Client: An exposed leucine on a target helix sits amid several binder side chains. The target is an archaeal coenzyme F420:L-glutamate ligase-like domain-containing protein: MITTPVTEIPLVSPGDDVGGLLLNGLSENEIELENGDMIVVAQTIVSKAEGNVVNLESVRPSSEAERFGEELGKDPRKMEMILRETESIVRQAHVLISQTKHGFVCANAGVDSSNVGEGKVTLLPRDPDRSAKEIRDLILEEIGKRVGVIISDSWGRPFRLGAVGFAIGIAGIKPLEDLRGRKDAYGRELKSTSVAPPDALAAVASLDMGEADEKIPAVVIRDPPCELKEGSISDLIRSEEKDLFR

The starting minibinder has 91 residues: SPGFLEELLAILEDEDKEFSIEELRGIFEEAIEYLEEWVEESKDDPKRQSYAQMVIAAIELMIEMSDYDVIPEEYRAIEIAIFRVAIKRLN

Predicted structure:
Amino acid sequence: MITTPVTEIPLVSPGDDVGGLLLNGLSENEIELENGDMIVVAQTIVSKAEGNVVNLESVRPSSEAERFGEELGKDPRKMEMILRETESIVRQAHVLISQTKHGFVCANAGVDSSNVGEGKVTLLPRDPDRSAKEIRDLILEEIGKRVGVIISDSWGRPFRLGAVGFAIGIAGIKPLEDLRGRKDAYGRELKSTSVAPPDALAAVASLDMGEADEKIPAVVIRDPPCELKEGSISDLIRSEEKDLFR
Amino acid sequence: SPGFLEELLAILEDEDKEFSIEELRGIFEEAIEYLEEWVEESKDDPKRQSYAQMVIAAIELMIEMSDYDVIPEEYRAIEIAIFRVAIKRLN
Repeated sequence: MITTPVTEIPLVSPGDDVGGLLLNGLSENEIELENGDMIVVAQTIVSKAEGNVVNLESVRPSSEAERFGEELGKDPRKMEMILRETESIVRQAHVLISQTKHGFVCANAGVDSSNVGEGKVTLLPRDPDRSAKEIRDLILEEIGKRVGVIISDSWGRPFRLGAVGFAIGIAGIKPLEDLRGRKDAYGRELKSTSVAPPDALAAVASLDMGEADEKIPAVVIRDPPCELKEGSISDLIRSEEKDLFR
Repeated sequence: SPGFLEELLAILEDEDKEFSIEELRGIFEEAIEYLEEWVEESKDDPKRQSYAQMVIAAIELMIEMSDYDVIPEEYRAIEIAIFRVAIKRLN
């Protein structure tokens, strides 16, 4: 398995075609895609292209957002956007840990102020699986290559330092085979679903992407240990039922 | 110095050797111990220290994955890729 960062992708504006920008970046880096390649794309460029950027000057905070803003010492307009993206609150600390409407559990429901201009925030893509499919389909249409696409985001972890990449949307990659009905060394049936390669591939790609200031929004993975199969990010979310930390 | 990580990578890249999940996890655990010492010793280089913490985070995710019934050859391919990228970036 070989990973190659895609450099020289320009700053992304609303309405930009992420697949088109990616193809241009591949050409500038002399990267020739092959059938079976996986491409990890940072959610930040997807969110910006899809217009998921909010100017906080245009936000009128609710009473609840103002209360959270006072309690947490945060901008109530940012809290309003966090609350709109929140399906349920998991923890309240110096940040709000939310389950998003997608089902992700992350800080501030994925609302981020670090990769945009002053007074703005980004939201997660509305449908990251669809975003991944659009990129994959453009690659097939324009250059005739069958690839998988992963939309990734970088999250901190409980009890540990450092952020790591996680898959939030997929196209052409299935999480893992269902292991139910297989047996262990004692002839007992295995009752768990295997951990999906999308998160492992997103984690490796995050090492090529580096720190946010390095501006490497995509990574090509050659010879990944998985086959092209259709899947949904929701298959990964269901495994959270075994999460002892919620 | 990533010289210890290069030694671990050479072990993983030996095409004549097969590994269990427990052995692959053990190699990652040795890499974490080395990287944690490296992070402590690299306080004067915040960017390299921060990147080493990202490598530790990715390895810890992979160690967590070893608690599942994963295919050793697939796990090994990802493990090799992590070591290769880490060595390149930490040099």

Consultant: That leucine is the target's L207, met by binder Y51, A58, I82 and V85 from helices 3 and 4. All structures here are computed, so every binding effect is a prediction, not a measurement.

Client: In the binder, M54 lies against target S206, G210 and E211, and V85 against L207 and D208. Assess whether M54→R with V85→I damages binding.

Consultant: It doesn't; predicted binding improves. R54 brushes those same residues and their neighbors, while I85 adds target T3. The extra methyl may fill space, though neither substitution is isolated. This becomes the working design.

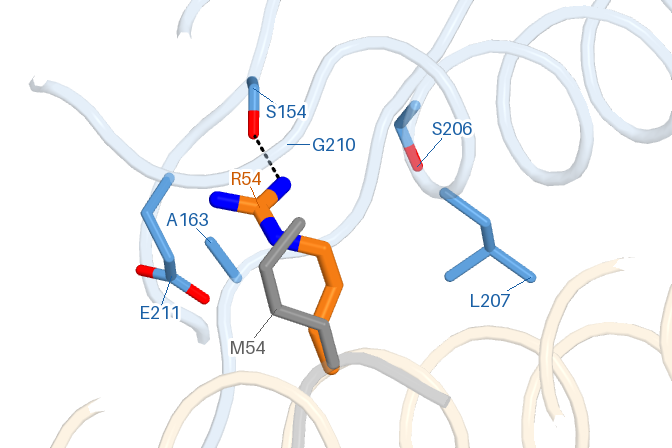
M54→R near target S206, G210 and E211, with the old side chain gray, the new one orange and target residues blue. Throughout, dashed lines are the polar contacts of just the one model drawn; the description keeps to bonds found in a majority of the models.

Client: Binder loop residue Y68 has no lasting target contact. Gain, loss or no change from Y68→K?

Consultant: A predicted gain, carried forward. Lysine makes no lasting contact either, but binder D69 gains a backbone hydrogen bond with target T193, so the effect may be indirect, through the loop.

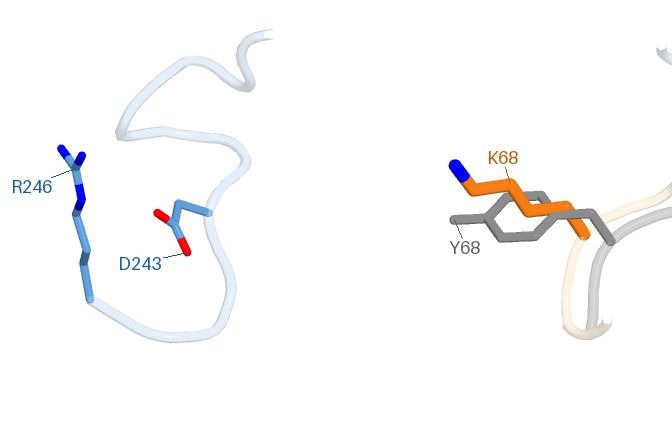
Y68→K with target D243 and R246.

Client: Binder R54 hydrogen-bonds to target S206's backbone, E74 bonds to S194 and touches P225, and R89 pairs with D208. Do R54→H, E74→L and R89→K make the association less stable?

Consultant: Yes, far less stable in the model. H54 still bonds to S206 and L74 meets P225, but the S194 bond, the D208 salt bridge and the loop's T193 bond disappear. Those polar losses may add up.

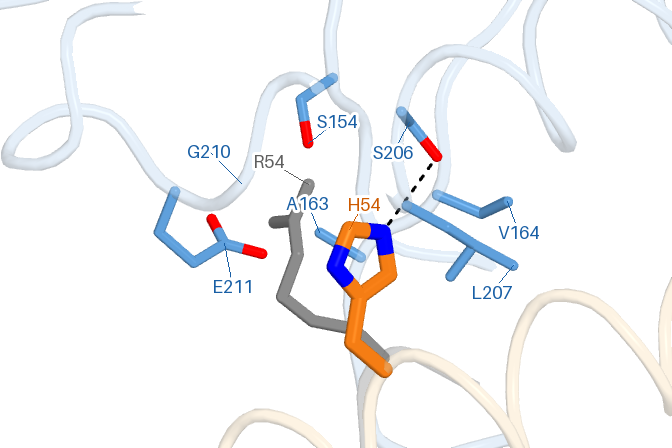
R54→H near target S206, L207 and G210.

Client: Binder M65, on helix 3, rests on target V195, D199 and A200. Does M65→Q weaken the interaction?

Consultant: Yes, it is predicted to weaken. Glutamine only grazes that patch. Its polar amide probably suits the valine and alanine less than methionine does, so M65 stays.

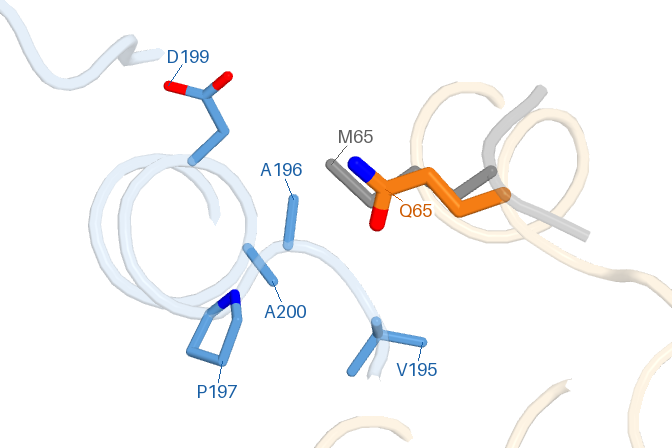
M65→Q near target V195, D199 and A200.

Client: Binder V70, in the loop, touches target V195. Assess whether V70→M damages binding.

Consultant: It doesn't; predicted binding is stable. Methionine also touches V195, suggesting either nonpolar side chain serves. The working design keeps valine.

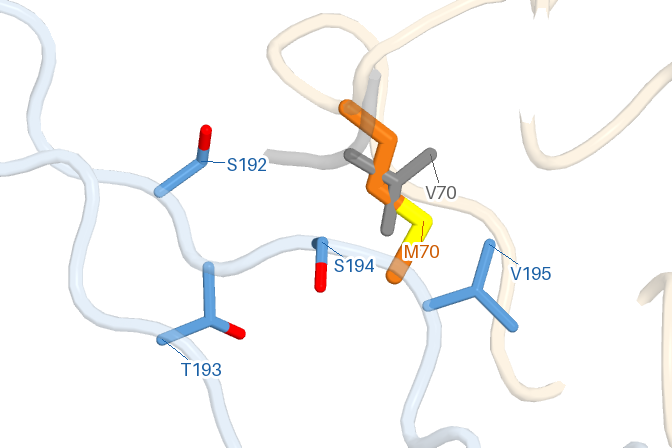
V70→M near target T193 and V195.

Client: Binder E60 forms salt bridges with target R157 and R160, E64 skims R160, and R84 skims M1. Gain, loss or no change from E60→Y, E64→V and R84→A?

Consultant: A large predicted loss. The mutant cannot be placed reliably, so its contacts are unknown. Removing two acids beside two arginines is a plausible cause.

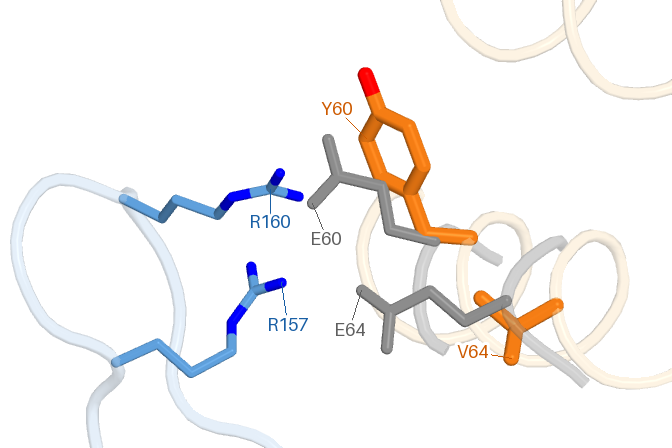
E60→Y and E64→V overlaid on the earlier design's pose, with target R157 and R160.

Client: Binder D69 bonds to target T193 through its backbone, and I78 on helix 4 contacts M1, V195 and P225. Do D69→Y and I78→L make the association less stable?

Consultant: Yes, much less stable, by prediction. Y69 lies against V195 without the T193 bond, and L78 trades V195 for A200. A shifted loop or isoleucine's lost shape could be responsible.

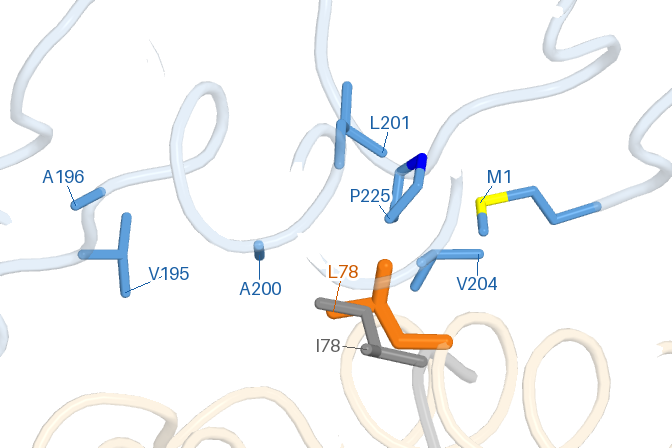
I78→L near target M1, V195, A200 and P225.

Client: Binder V55 grazes target L207, E60 pairs with R157 and R160, and R89 with D208. Do V55→I, E60→Q and R89→K weaken the interaction?

Consultant: Yes, the modeled weakening is large. I55 still only grazes L207, Q60 hydrogen-bonds to R157 but cannot form salt bridges, and K89 hardly reaches D208. Lost charge pairing at both sites is the likely cost.

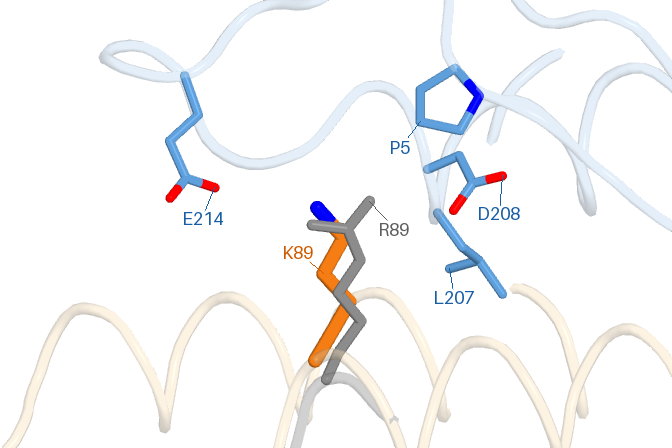
R89→K near target L207, D208 and E214.

Client: Binder L61 lightly touches target V164, D199 and A203. On helix 4, E74 contacts S194 and P225, and A77 skims M1. Assess whether L61→V, E74→P and A77→K damage binding.

Consultant: They don't; predicted binding improves. V61 settles on V164, P74 and K77 both meet P225, and binder M62 gains A200. Closer nonpolar fit may outweigh the lost S194 bond, though the credit can't be divided. All three enter the working design.

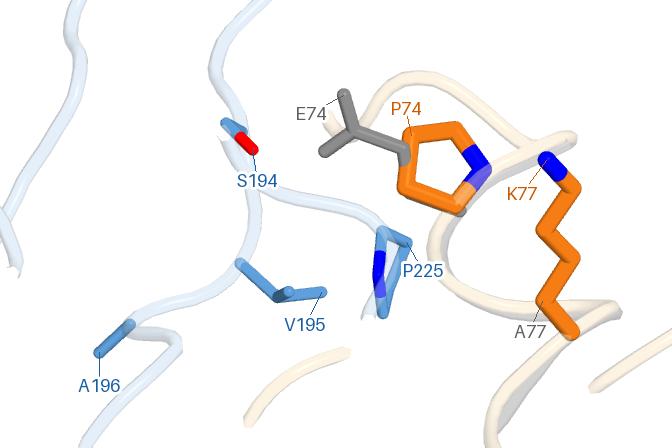
E74→P and A77→K near target S194 and P225.

Client: Binder M65 covers target D199 and A200, D69 now pairs with R180 besides bonding to T193, and I78 contacts M1 and P225. Gain, loss or no change from M65→Q, D69→G and I78→Y?

Consultant: A large computed loss. Q65 and G69 make only glancing contacts, while Y78 additionally reaches A200 and L201. M65→Q is already unfavorable alone, and the bulky ring may displace neighboring contacts.

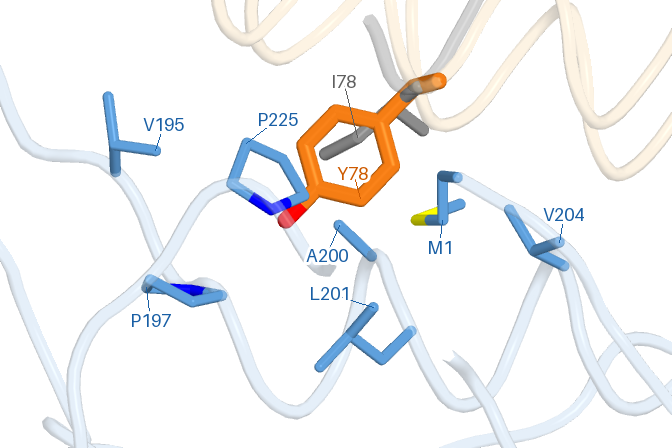
I78→Y near target M1, A200, L201 and P225.

Client: Binder R54 bonds to target G210's backbone, I71 touches S192 and bonds to T193, and R89 bonds to L207 and pairs with E214. Do R54→P, I71→M and R89→K make the association less stable?

Consultant: Yes, predicted stability falls. M71 and K89 keep their hydrogen bonds, but the G210 bond and E214 salt bridge go, and binder Y51 loses L207. Proline may distort helix 3.

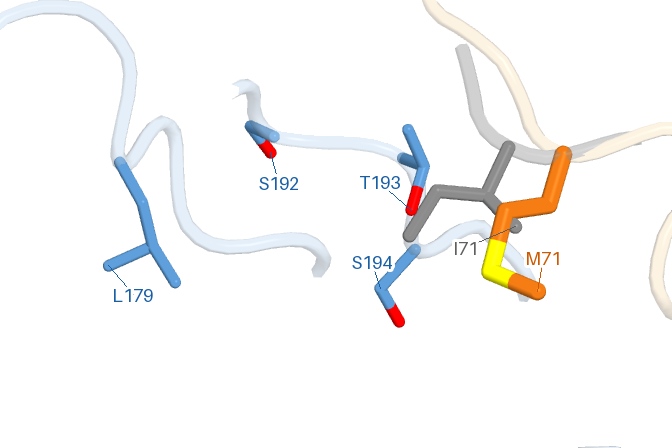
I71→M near target S192 and T193.

Client: Binder Q53 brushes target L161 and G162, and E60 pairs with R157 and R160. Do Q53→Y and E60→D weaken the interaction?

Consultant: No, it is essentially unaffected in the model. Y53 rests on L161, and D60 keeps both salt bridges, so the charge seems to matter more than the length. Neither is carried forward.

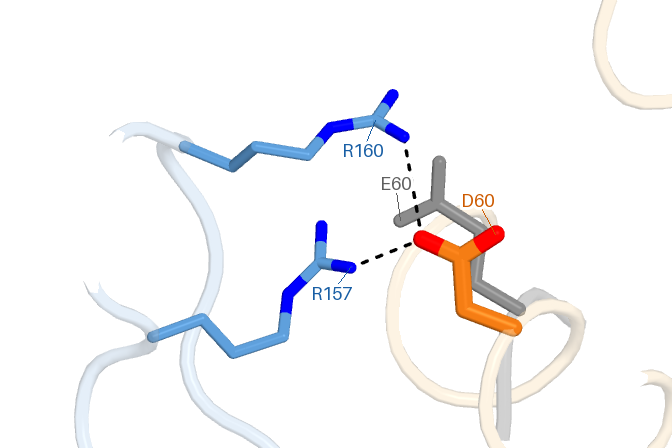
E60→D with target R157 and R160.

Client: Binder M65 meets target D199 and A200, D69 holds R180 and T193, and I78 meets M1 and P225. Assess whether M65→L, D69→P and I78→V damage binding.

Consultant: They do; predicted binding suffers badly, and no dependable pose emerges. Proline lacks a backbone NH and restricts the loop, while the other substitutions shorten nonpolar side chains. Any could contribute.

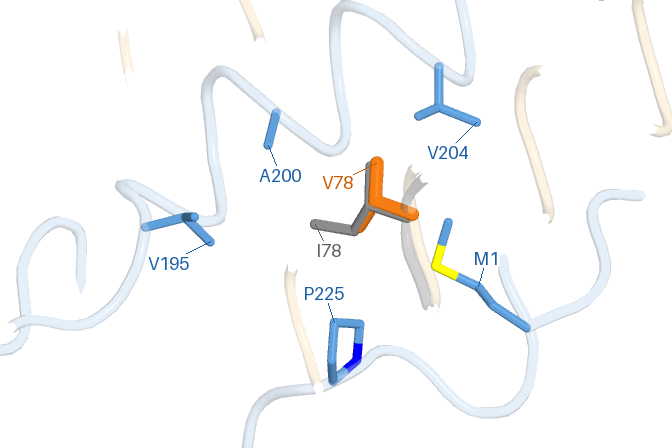
I78→V overlaid on the earlier design's pose, with target M1, A200 and P225.

Client: Binder E29, on helix 2, has no persistent target contact, M62 touches target A200, and D69 holds R180 and T193. Gain, loss or no change from E29→Q, M62→I and D69→G?

Consultant: No appreciable change is predicted, and the working design stands. Q29 stays clear, I62 keeps A200, and G69 makes a backbone bond to S192. The R180 salt bridge looks dispensable here, which points toward positions 65 and 78 in the earlier D69→G mutant.

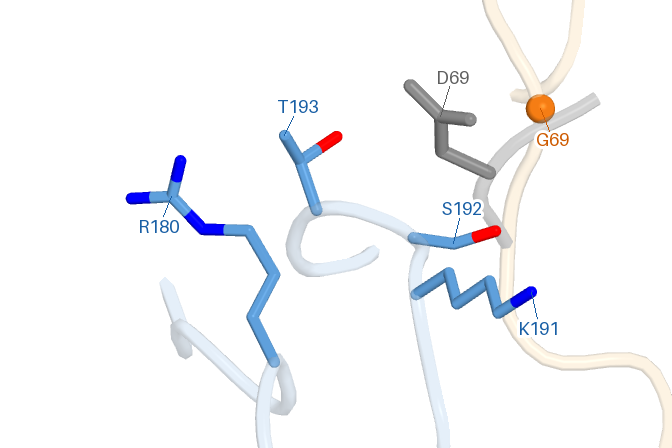
D69→G near target R180, S192 and T193.

Client: Binder E60 bridges target R157 and R160. Does E60→D alone make the association less stable?

Consultant: No, computed stability is about the same. D60 pairs only with R157 here, and the loop's bond from D69 to T193 lapses. Keeping an acid by the arginines apparently suffices. E60 stays.

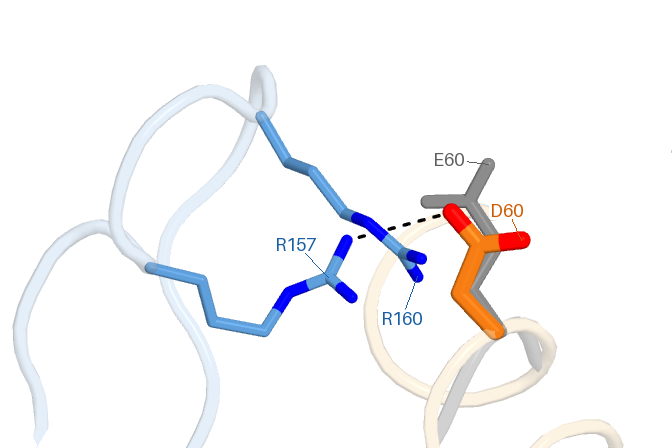
E60→D alone, beside target R157 and R160.

Client: Which design is best overall?

Consultant: The one carrying M54→R, L61→V, Y68→K, E74→P, A77→K and V85→I. Its predicted binding is far better than the starting design's, with a confidently modeled interface: SPGFLEELLAILEDEDKEFSIEELRGIFEEAIEYLEEWVEESKDDPKRQSYAQRVIAAIEVMIEMSDKDVIPEPYRKIEIAIFRIAIKRLN

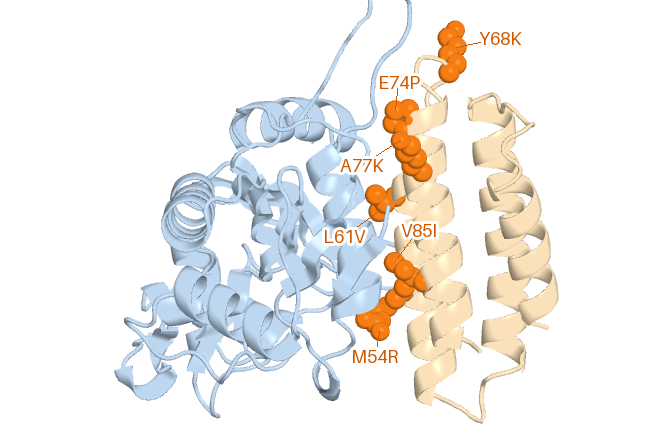
The final complex, with the target pale blue, the binder pale orange and side chains that differ from the start as orange spheres.

Client: What does this target want from a binder?

Consultant: The predictions favor nonpolar cover for target L207 from binder Y51, A58, I82 and I85, with V61 on V164, methionine at 65 over A200, and P74, K77 and I78 around P225. They favor an acid at binder 60 facing R157 and R160, arginines at 54 and 89 reaching the target backbone around L207 and G210, and lysine over tyrosine at 68, in a loop whose backbone bonds near T193.

They disfavor glutamine at 65. Removing the acid at 60, replacing I78 or R54, lysine at 89, and tyrosine or proline at 69 also look risky, although each appears only alongside other substitutions.